Engineer: The target is NrdH-redoxin, a small bacterial redox protein, and the binder is a nanobody.

Target sequence: MSGESGTLVVYTTTHCSDCRLAKAVLAETGTPYRHVNLDESPEAAATVMALNGGYRSVPTLVFPDGRVLVEPSRRELLEALKTMQRGA

Starting nanobody: QVKLQESGGGLVQPGGSLRLSCASSVPVSSLNDVGWYRQAPGKQRELVAGIADRVSIIYADSVKGRFTISRDDAKNTVFLQMNSLTTEDTAVYYCNAELREGPYYHNYWGQGTQVTVSS

The two are predicted to dock like this:
Amino acid sequence: MSGESGTLVVYTTTHCSDCRLAKAVLAETGTPYRHVNLDESPEAAATVMALNGGYRSVPTLVFPDGRVLVEPSRRELLEALKTMQRGA
Amino acid sequence: QVKLQESGGGLVQPGGSLRLSCASSVPVSSLNDVGWYRQAPGKQRELVAGIADRVSIIYADSVKGRFTISRDDAKNTVFLQMNSLTTEDTAVYYCNAELREGPYYHNYWGQGTQVTVSS
Repeated sequence: MSGESGTLVVYTTTHCSDCRLAKAVLAETGTPYRHVNLDESPEAAATVMALNGGYRSVPTLVFPDGRVLVEPSRRELLEALKTMQRGA
Repeated sequence: QVKLQESGGGLVQPGGSLRLSCASSVPVSSLNDVGWYRQAPGKQRELVAGIADRVSIIYADSVKGRFTISRDDAKNTVFLQMNSLTTEDTAVYYCNAELREGPYYHNYWGQGTQVTVSS
């Protein structure tokens, strides 16, 4: 599942406008990703809570290199994508 | 696996109209998000219009009032009606869809259809 060429995972909930905006940035930049809806996966909700100090914060993005962004701005997400693209 | 096929692109004069279609190999009612993106030469792909969370319609500011996204569940097709076209609308238009597969949602893209608005 994860590896050097692994896929960014986006954790969302239903009716999350910030999640929609984050996914739009990923699509606009051509970034492959998988999307997991916490309302449909108790296991994913537990994972996000472990990443976020007990909170079900969305969107939460987990990069292939292990970085985690929680509720990032468009600017923060674009910057993180630049470093993922080249390993920088 | 979701297969998406766009159609309806072509050459049109400024002020003209086109309707793009995106045919889906699975029921469009089962897709979480569907939308249209475009990429002009030398530019990044940008969202044009989308239906998010099955119900929420989104438009880029540059197309509001001119473009209309819709879907026809019986035909498994998503449409983009494009009116009052300008040369700035020239781009390859891509259909995108998101489908749940197990605990994950995966994105799928069509191959694109060229829209050329020439004065």

Which site is involved?

Analyst: It spans the target's loop from Thr14 to Cys16, a helical face from Arg20 to Thr29, the strand from Tyr33 to Val36, and nearby Glu40. Numbering is sequential along each chain and follows no antibody scheme. All structures and binding changes here are computed, not measured.

Engineer: Each trial is compared with the incumbent, the best design so far. What comes of Asp53Tyr + Tyr105Phe, in the nanobody's CDR2 and CDR3 loops?

Analyst: The pair is predicted to be harmful. It replaces an acid with an aromatic ring and removes a hydroxyl. Neither the start nor this variant can be placed reliably on the target, so contacts offer no explanation.

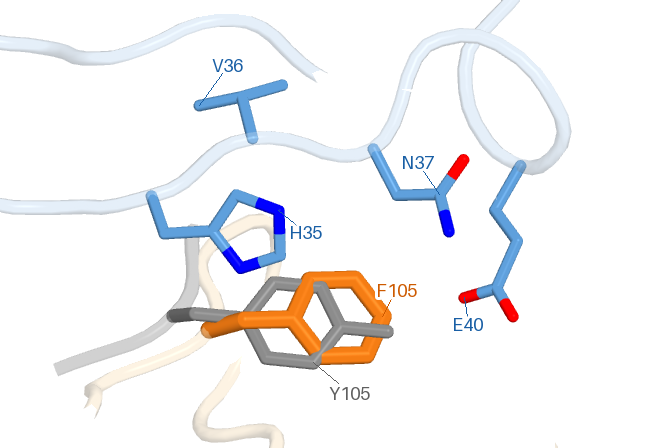
Tyr105Phe near target His35, Val36, Asn37 and Glu40, with the old side chain gray, the new one orange and target residues blue. Each close-up shows one of several predicted models, with close polar atoms joined by dashes; some don't hold up in repeat predictions, and the text doesn't count them.

Engineer: And Tyr105Ile + Asn107Asp, both in CDR3?

Analyst: That underperforms the start in silico. A ring becomes a branched hydrocarbon and an amide becomes an acid, while the binding geometry stays uncertain.

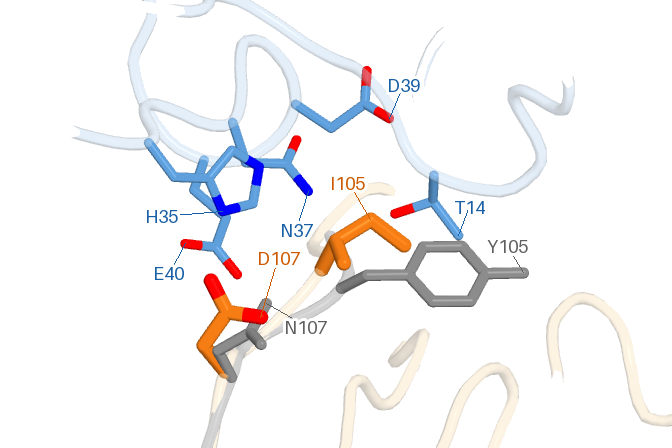
Tyr105Ile + Asn107Asp near target Thr14, His35 and Glu40, with the old binder laid onto the new pose.

Engineer: What about Asn32Ile + Arg100His, in CDR1 and CDR3?

Analyst: Predicted affinity decreases. CDR1 becomes more hydrophobic and CDR3 gives up a firm positive charge, with no dependable interface emerging.

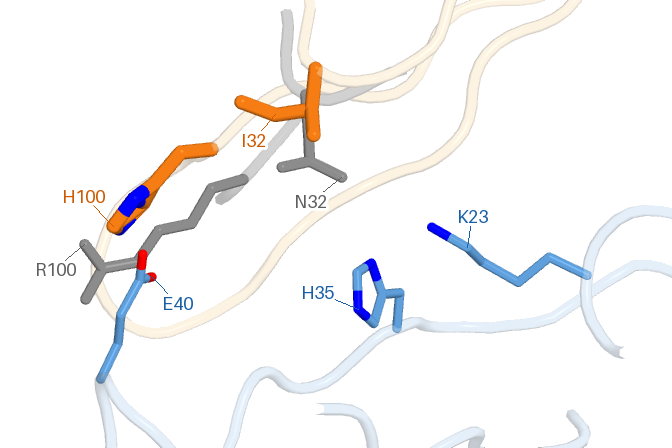
Asn32Ile + Arg100His with target Lys23, His35 and Glu40.

Engineer: How does Glu98Arg + Tyr105Arg fare?

Analyst: It is computed to be unfavorable. Two arginines, one replacing an acid, make CDR3 considerably more positive, but the nanobody still has no settled position.

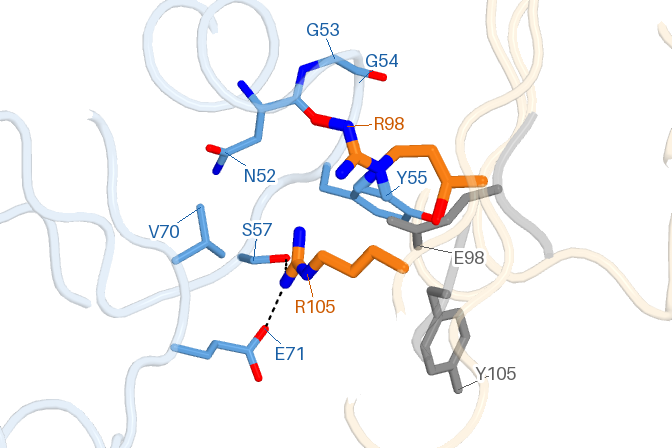
Glu98Arg + Tyr105Arg near target Tyr55, Ser57 and Glu71, with the old binder laid onto the new pose.

Engineer: And Asp33Arg + Arg100Pro?

Analyst: This is predicted to destabilize the complex, so the start remains the incumbent. A CDR1 charge is reversed and proline restricts the CDR3 backbone, though the placement is too uncertain to say which matters.

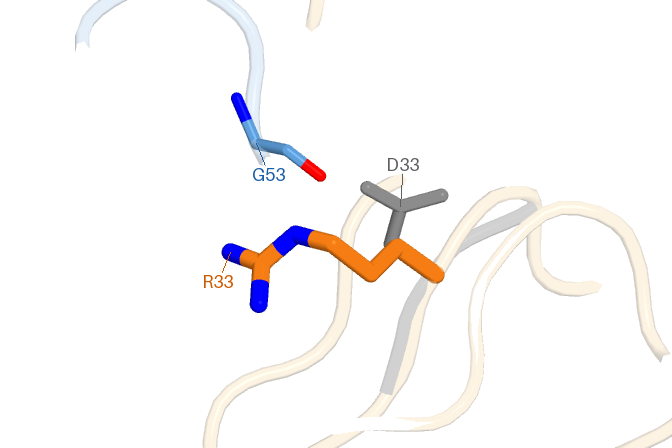
Asp33Arg near target Gly53, with the old binder laid onto the new pose.

Engineer: What happens with Ser56Arg + His106Asp, in CDR2 and CDR3?

Analyst: Predicted affinity increases greatly, and both mutations carry forward. The nanobody now adopts a well-defined pose. Its Asp106 lies against Arg34 on the target's strand and forms a salt bridge, a natural pairing of opposite charges. Its Arg56 rests on Arg20 of the target's helix. That puts like charges close together, although arginines can stack through their flat ends. The salt bridge plausibly helps fix the pose, but the two contributions cannot be separated.

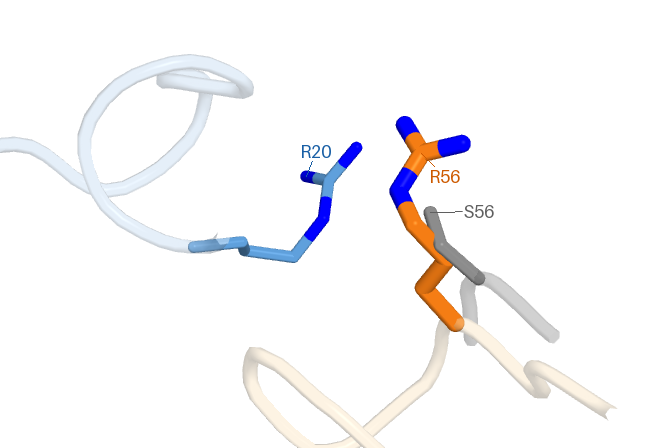
Ser56Arg beside target Arg20.

Engineer: From that incumbent, what does Asn32Glu + Tyr104Lys do?

Analyst: It is predicted to be very harmful. Nanobody Asn32 only grazes target Lys23 and His35, whereas Tyr104 nestles against target Val9, Arg34 and Val36. With the mutations, the pose becomes unreliable. Lysine may be a poor substitute because it removes a broad ring and brings positive charge toward Arg34, though the new glutamate could also contribute.

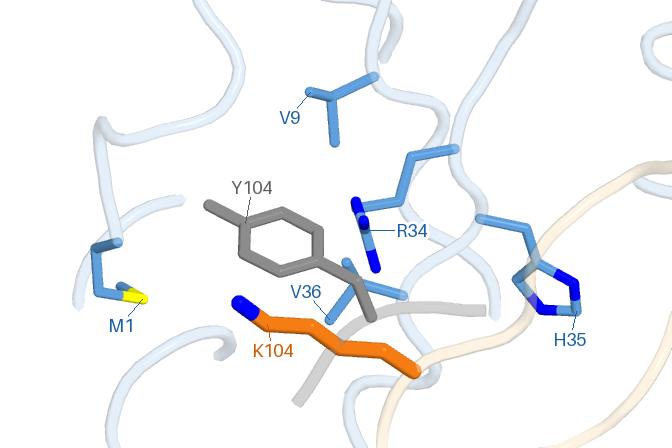
Tyr104Lys with target Val9, Arg34, His35 and Val36.

Engineer: And Arg56Ser + Tyr105Thr, which restores the original serine?

Analyst: It underperforms by a wide margin in silico. In the incumbent, Tyr105 makes a backbone-to-backbone hydrogen bond with target His35, lies against His35 and Glu40, and hydrogen-bonds to Glu40. Threonine is probably too short to cover that surface, and serine lacks the reach of Arg56 toward target Arg20. Either could explain why no clear pose survives.

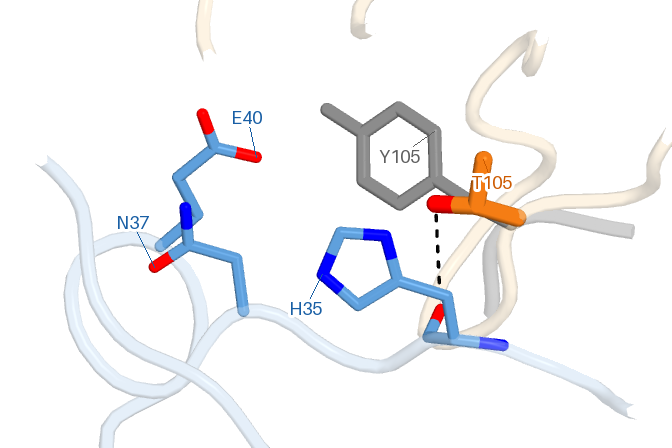
Tyr105Thr with target His35, Asn37 and Glu40.

Engineer: What about Glu98Tyr + Asp106Glu in CDR3?

Analyst: Predicted affinity decreases sharply. The incumbent's Glu98 forms a salt bridge with target Lys23 and both touches and hydrogen-bonds to target His35. Tyrosine cannot supply that charge. Glutamate at 106 keeps the charge that pairs with target Arg34 but is one carbon longer. The variant has no trustworthy placement, and whether that extra length alone is tolerated remains open.

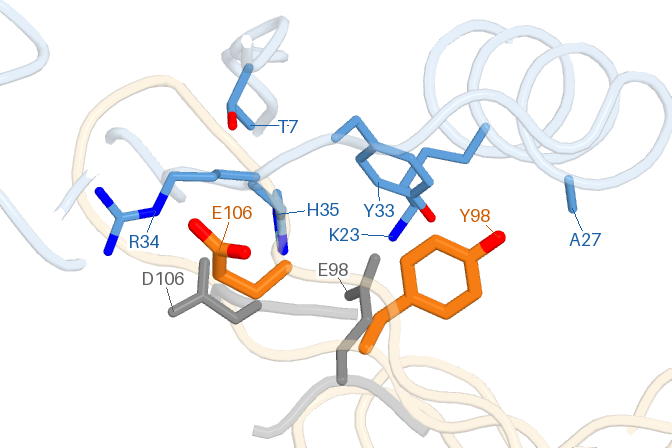
Glu98Tyr + Asp106Glu near target Lys23, Tyr33, Arg34 and His35, with the variant laid onto the earlier pose.

Engineer: How does Asn32Asp + Tyr104Phe compare?

Analyst: It is computed to be unfavorable. Phenylalanine keeps the ring's contacts with target Val9, Arg34 and Val36. Nanobody Asp32 makes no lasting contact where asparagine makes a faint one, and Glu98 stops resting against target His35. The cost might come from the missing hydroxyl, the added acid or both.

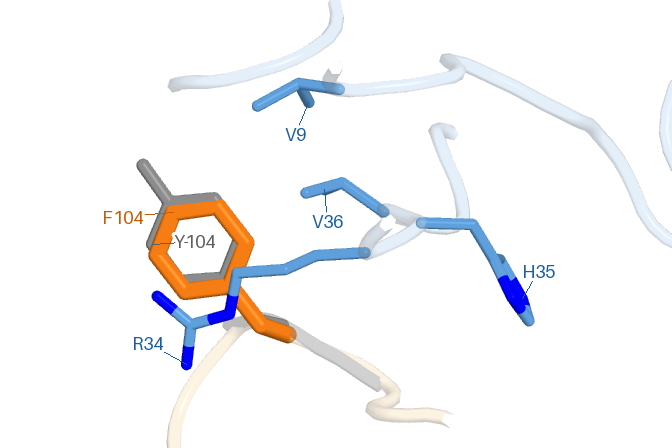
Tyr104Phe with target Val9, Arg34, His35 and Val36.

Engineer: And Arg56Asp + Glu98Tyr?

Analyst: The pair is predicted to destabilize the complex severely. An acid at 56 might seem a better neighbor for target Arg20, but the pose becomes indeterminate. Both trials containing Glu98Tyr end this way, which suggests that the bridge to target Lys23 matters, although neither isolates it.

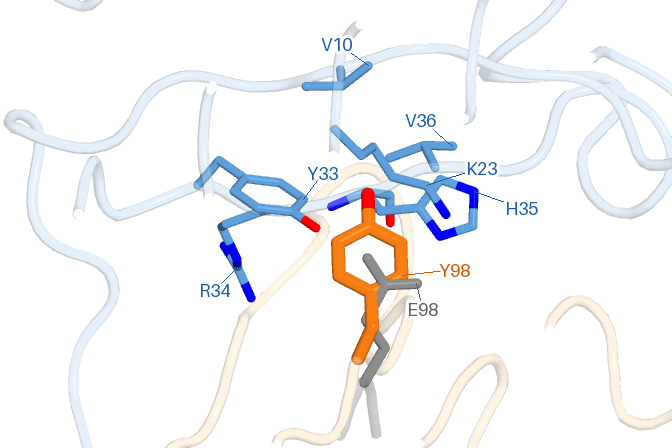
Glu98Tyr near target Lys23, Tyr33 and His35, with the variant laid onto the earlier pose.

Engineer: What does Asp33Trp + Ile58Gln do, in CDR1 and CDR2?

Analyst: It underperforms the incumbent in silico. Nanobody Asp33 forms a salt bridge with target Lys23 and Ile58 brushes target Arg20, while neither replacement holds a contact. The bridge from nanobody Glu98 to Lys23 also disappears, so that lysine loses both acidic partners. This may outweigh any relief as the charges of nanobody Arg56 and target Arg20 move apart.

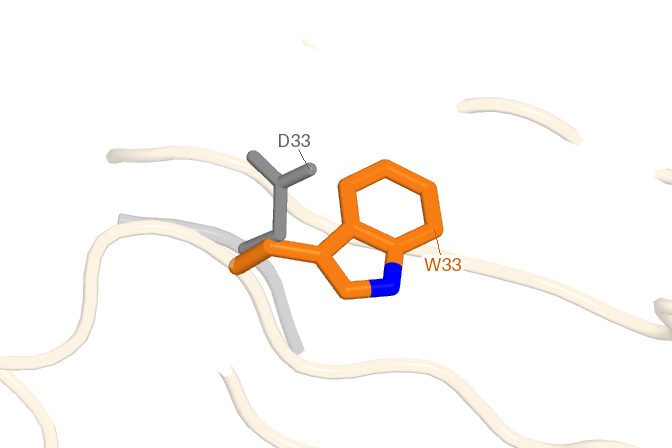
Asp33Trp, with the old binder laid onto the new pose and no target residue close enough to be drawn.

Engineer: And Asp33Ile + Tyr104Thr?

Analyst: That is computed to be strongly unfavorable. Isoleucine cannot pair with the charge of target Lys23, and threonine offers much less surface than tyrosine to target Val9, Arg34 and Val36. The nanobody loses its defined position, perhaps because helix and strand contacts suffer together.

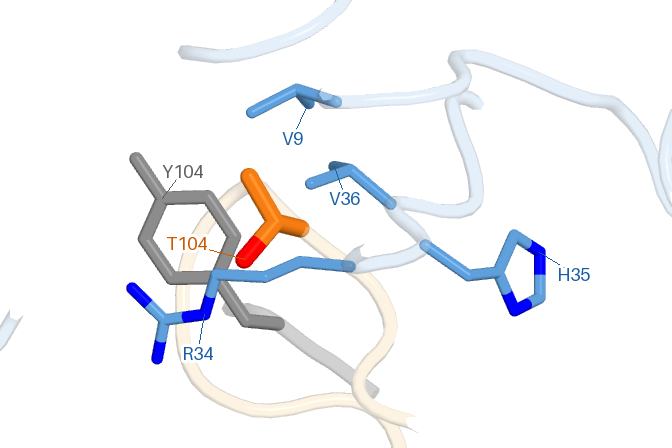
Tyr104Thr near target Val9, Arg34 and Val36, with the variant laid onto the earlier pose.

Engineer: What about Asp53Ser + Asp106Ile?

Analyst: Predicted affinity decreases steeply. Each aspartate forms a salt bridge with a target arginine, Asp53 with Arg20 and Asp106 with Arg34. Both replacements are neutral, and no reliable pose remains. Asp53 may also soften the repulsion between nanobody Arg56 and target Arg20.

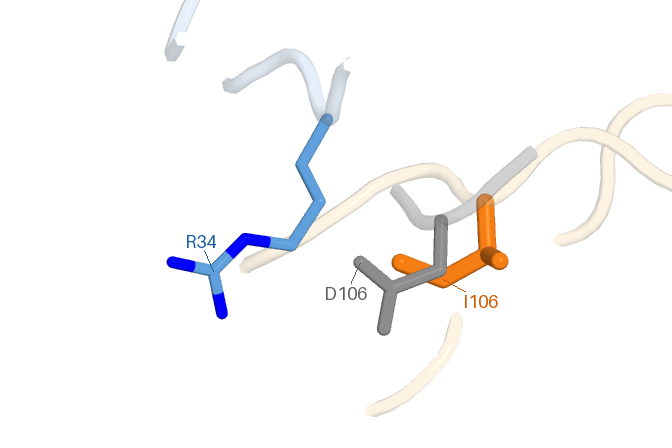
Asp106Ile beside target Arg34.

Engineer: How does Tyr104Trp + Asn107Leu fare in CDR3?

Analyst: It is predicted to stabilize the complex, and both mutations join the incumbent. Trp104 lies against target Arg34, without the tyrosine's contacts to Val9 and Val36. Leu107 gives up asparagine's hydrogen bond to target Tyr33 but still sits against that residue. Elsewhere, nanobody Asp53 gains a hydrogen bond to the backbone of target His15, while Arg100 and Asp106 lose their packing against target Glu40 and Arg34, respectively. A broad indole may suit the arginine, and leucine may suit the tyrosine ring, but neither mutation can be credited alone.

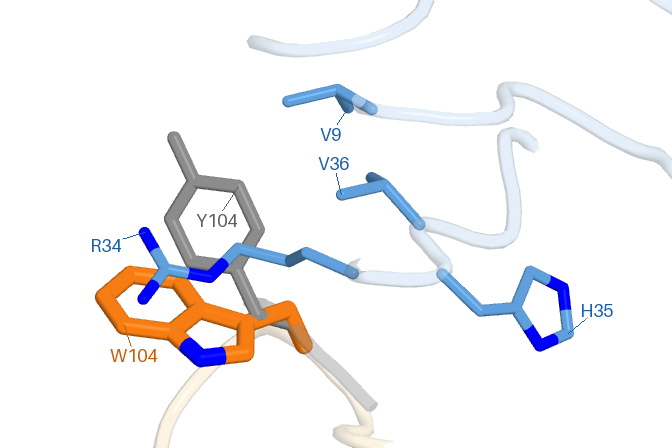
Tyr104Trp with target Val9, Arg34, His35 and Val36.

Engineer: And Leu99Ala + Arg100Asn, in the same loop?

Analyst: The pair is predicted to be helpful, and both are kept. Neither leucine nor alanine at 99 keeps in touch with the target. Arg100 forms a salt bridge with target Glu40, whereas Asn100 has no persistent partner. The contacts therefore do not explain the gain.

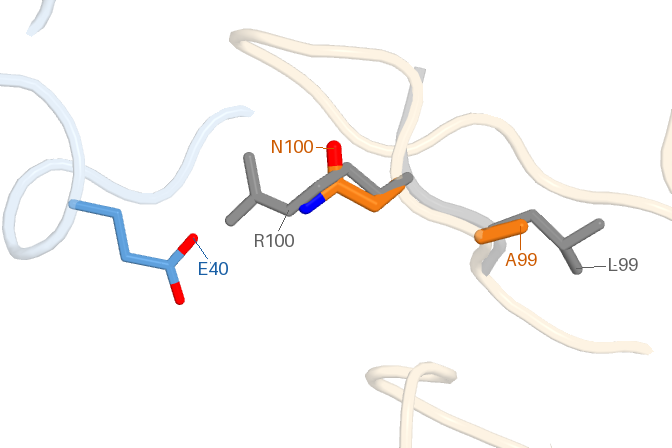
Leu99Ala + Arg100Asn with target Glu40.

Engineer: Which design comes out best overall?

Analyst: The one carrying Ser56Arg + Leu99Ala + Arg100Asn + Tyr104Trp + His106Asp + Asn107Leu. It far outperforms the start in silico, and its interface is predicted with confidence.

Final nanobody: QVKLQESGGGLVQPGGSLRLSCASSVPVSSLNDVGWYRQAPGKQRELVAGIADRVRIIYADSVKGRFTISRDDAKNTVFLQMNSLTTEDTAVYYCNAEANEGPWYDLYWGQGTQVTVSS

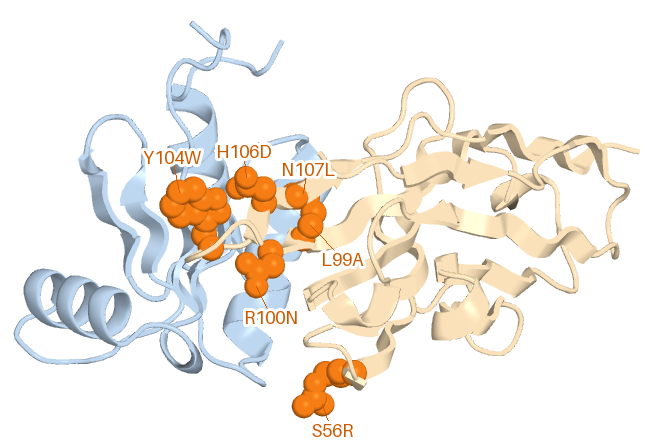
The whole final complex, with the target pale blue, the binder pale orange and side chains that differ from the start as orange spheres.

Engineer: So what does this target want from a binder?

Analyst: The predictions favor acids facing its positive residues: nanobody Asp33 and Glu98 at target Lys23, and Asp106 at target Arg34. Glu98 also hydrogen-bonds to target Tyr33 and His35. Along that strand, they favor a large aromatic at 104 against Arg34, tyrosine at 105 against His35 and nearby Glu40, and leucine at 107 against Tyr33.

In CDR2, Ala52, Arg56 and Ile58 surround target Arg20, while Asp53 ends up against target Thr14 and the His15 backbone. Framework residues Tyr37, Arg45, Leu47 and Trp109 cover target Ala27 and Glu28, though no trial varies them.

The predictions argue against removing those acids or putting small or positively charged side chains at 104 and 105. Not every salt bridge is needed, since the best design does without the one from position 100. Because all the mutations come in pairs, each preference for a single position remains an inference.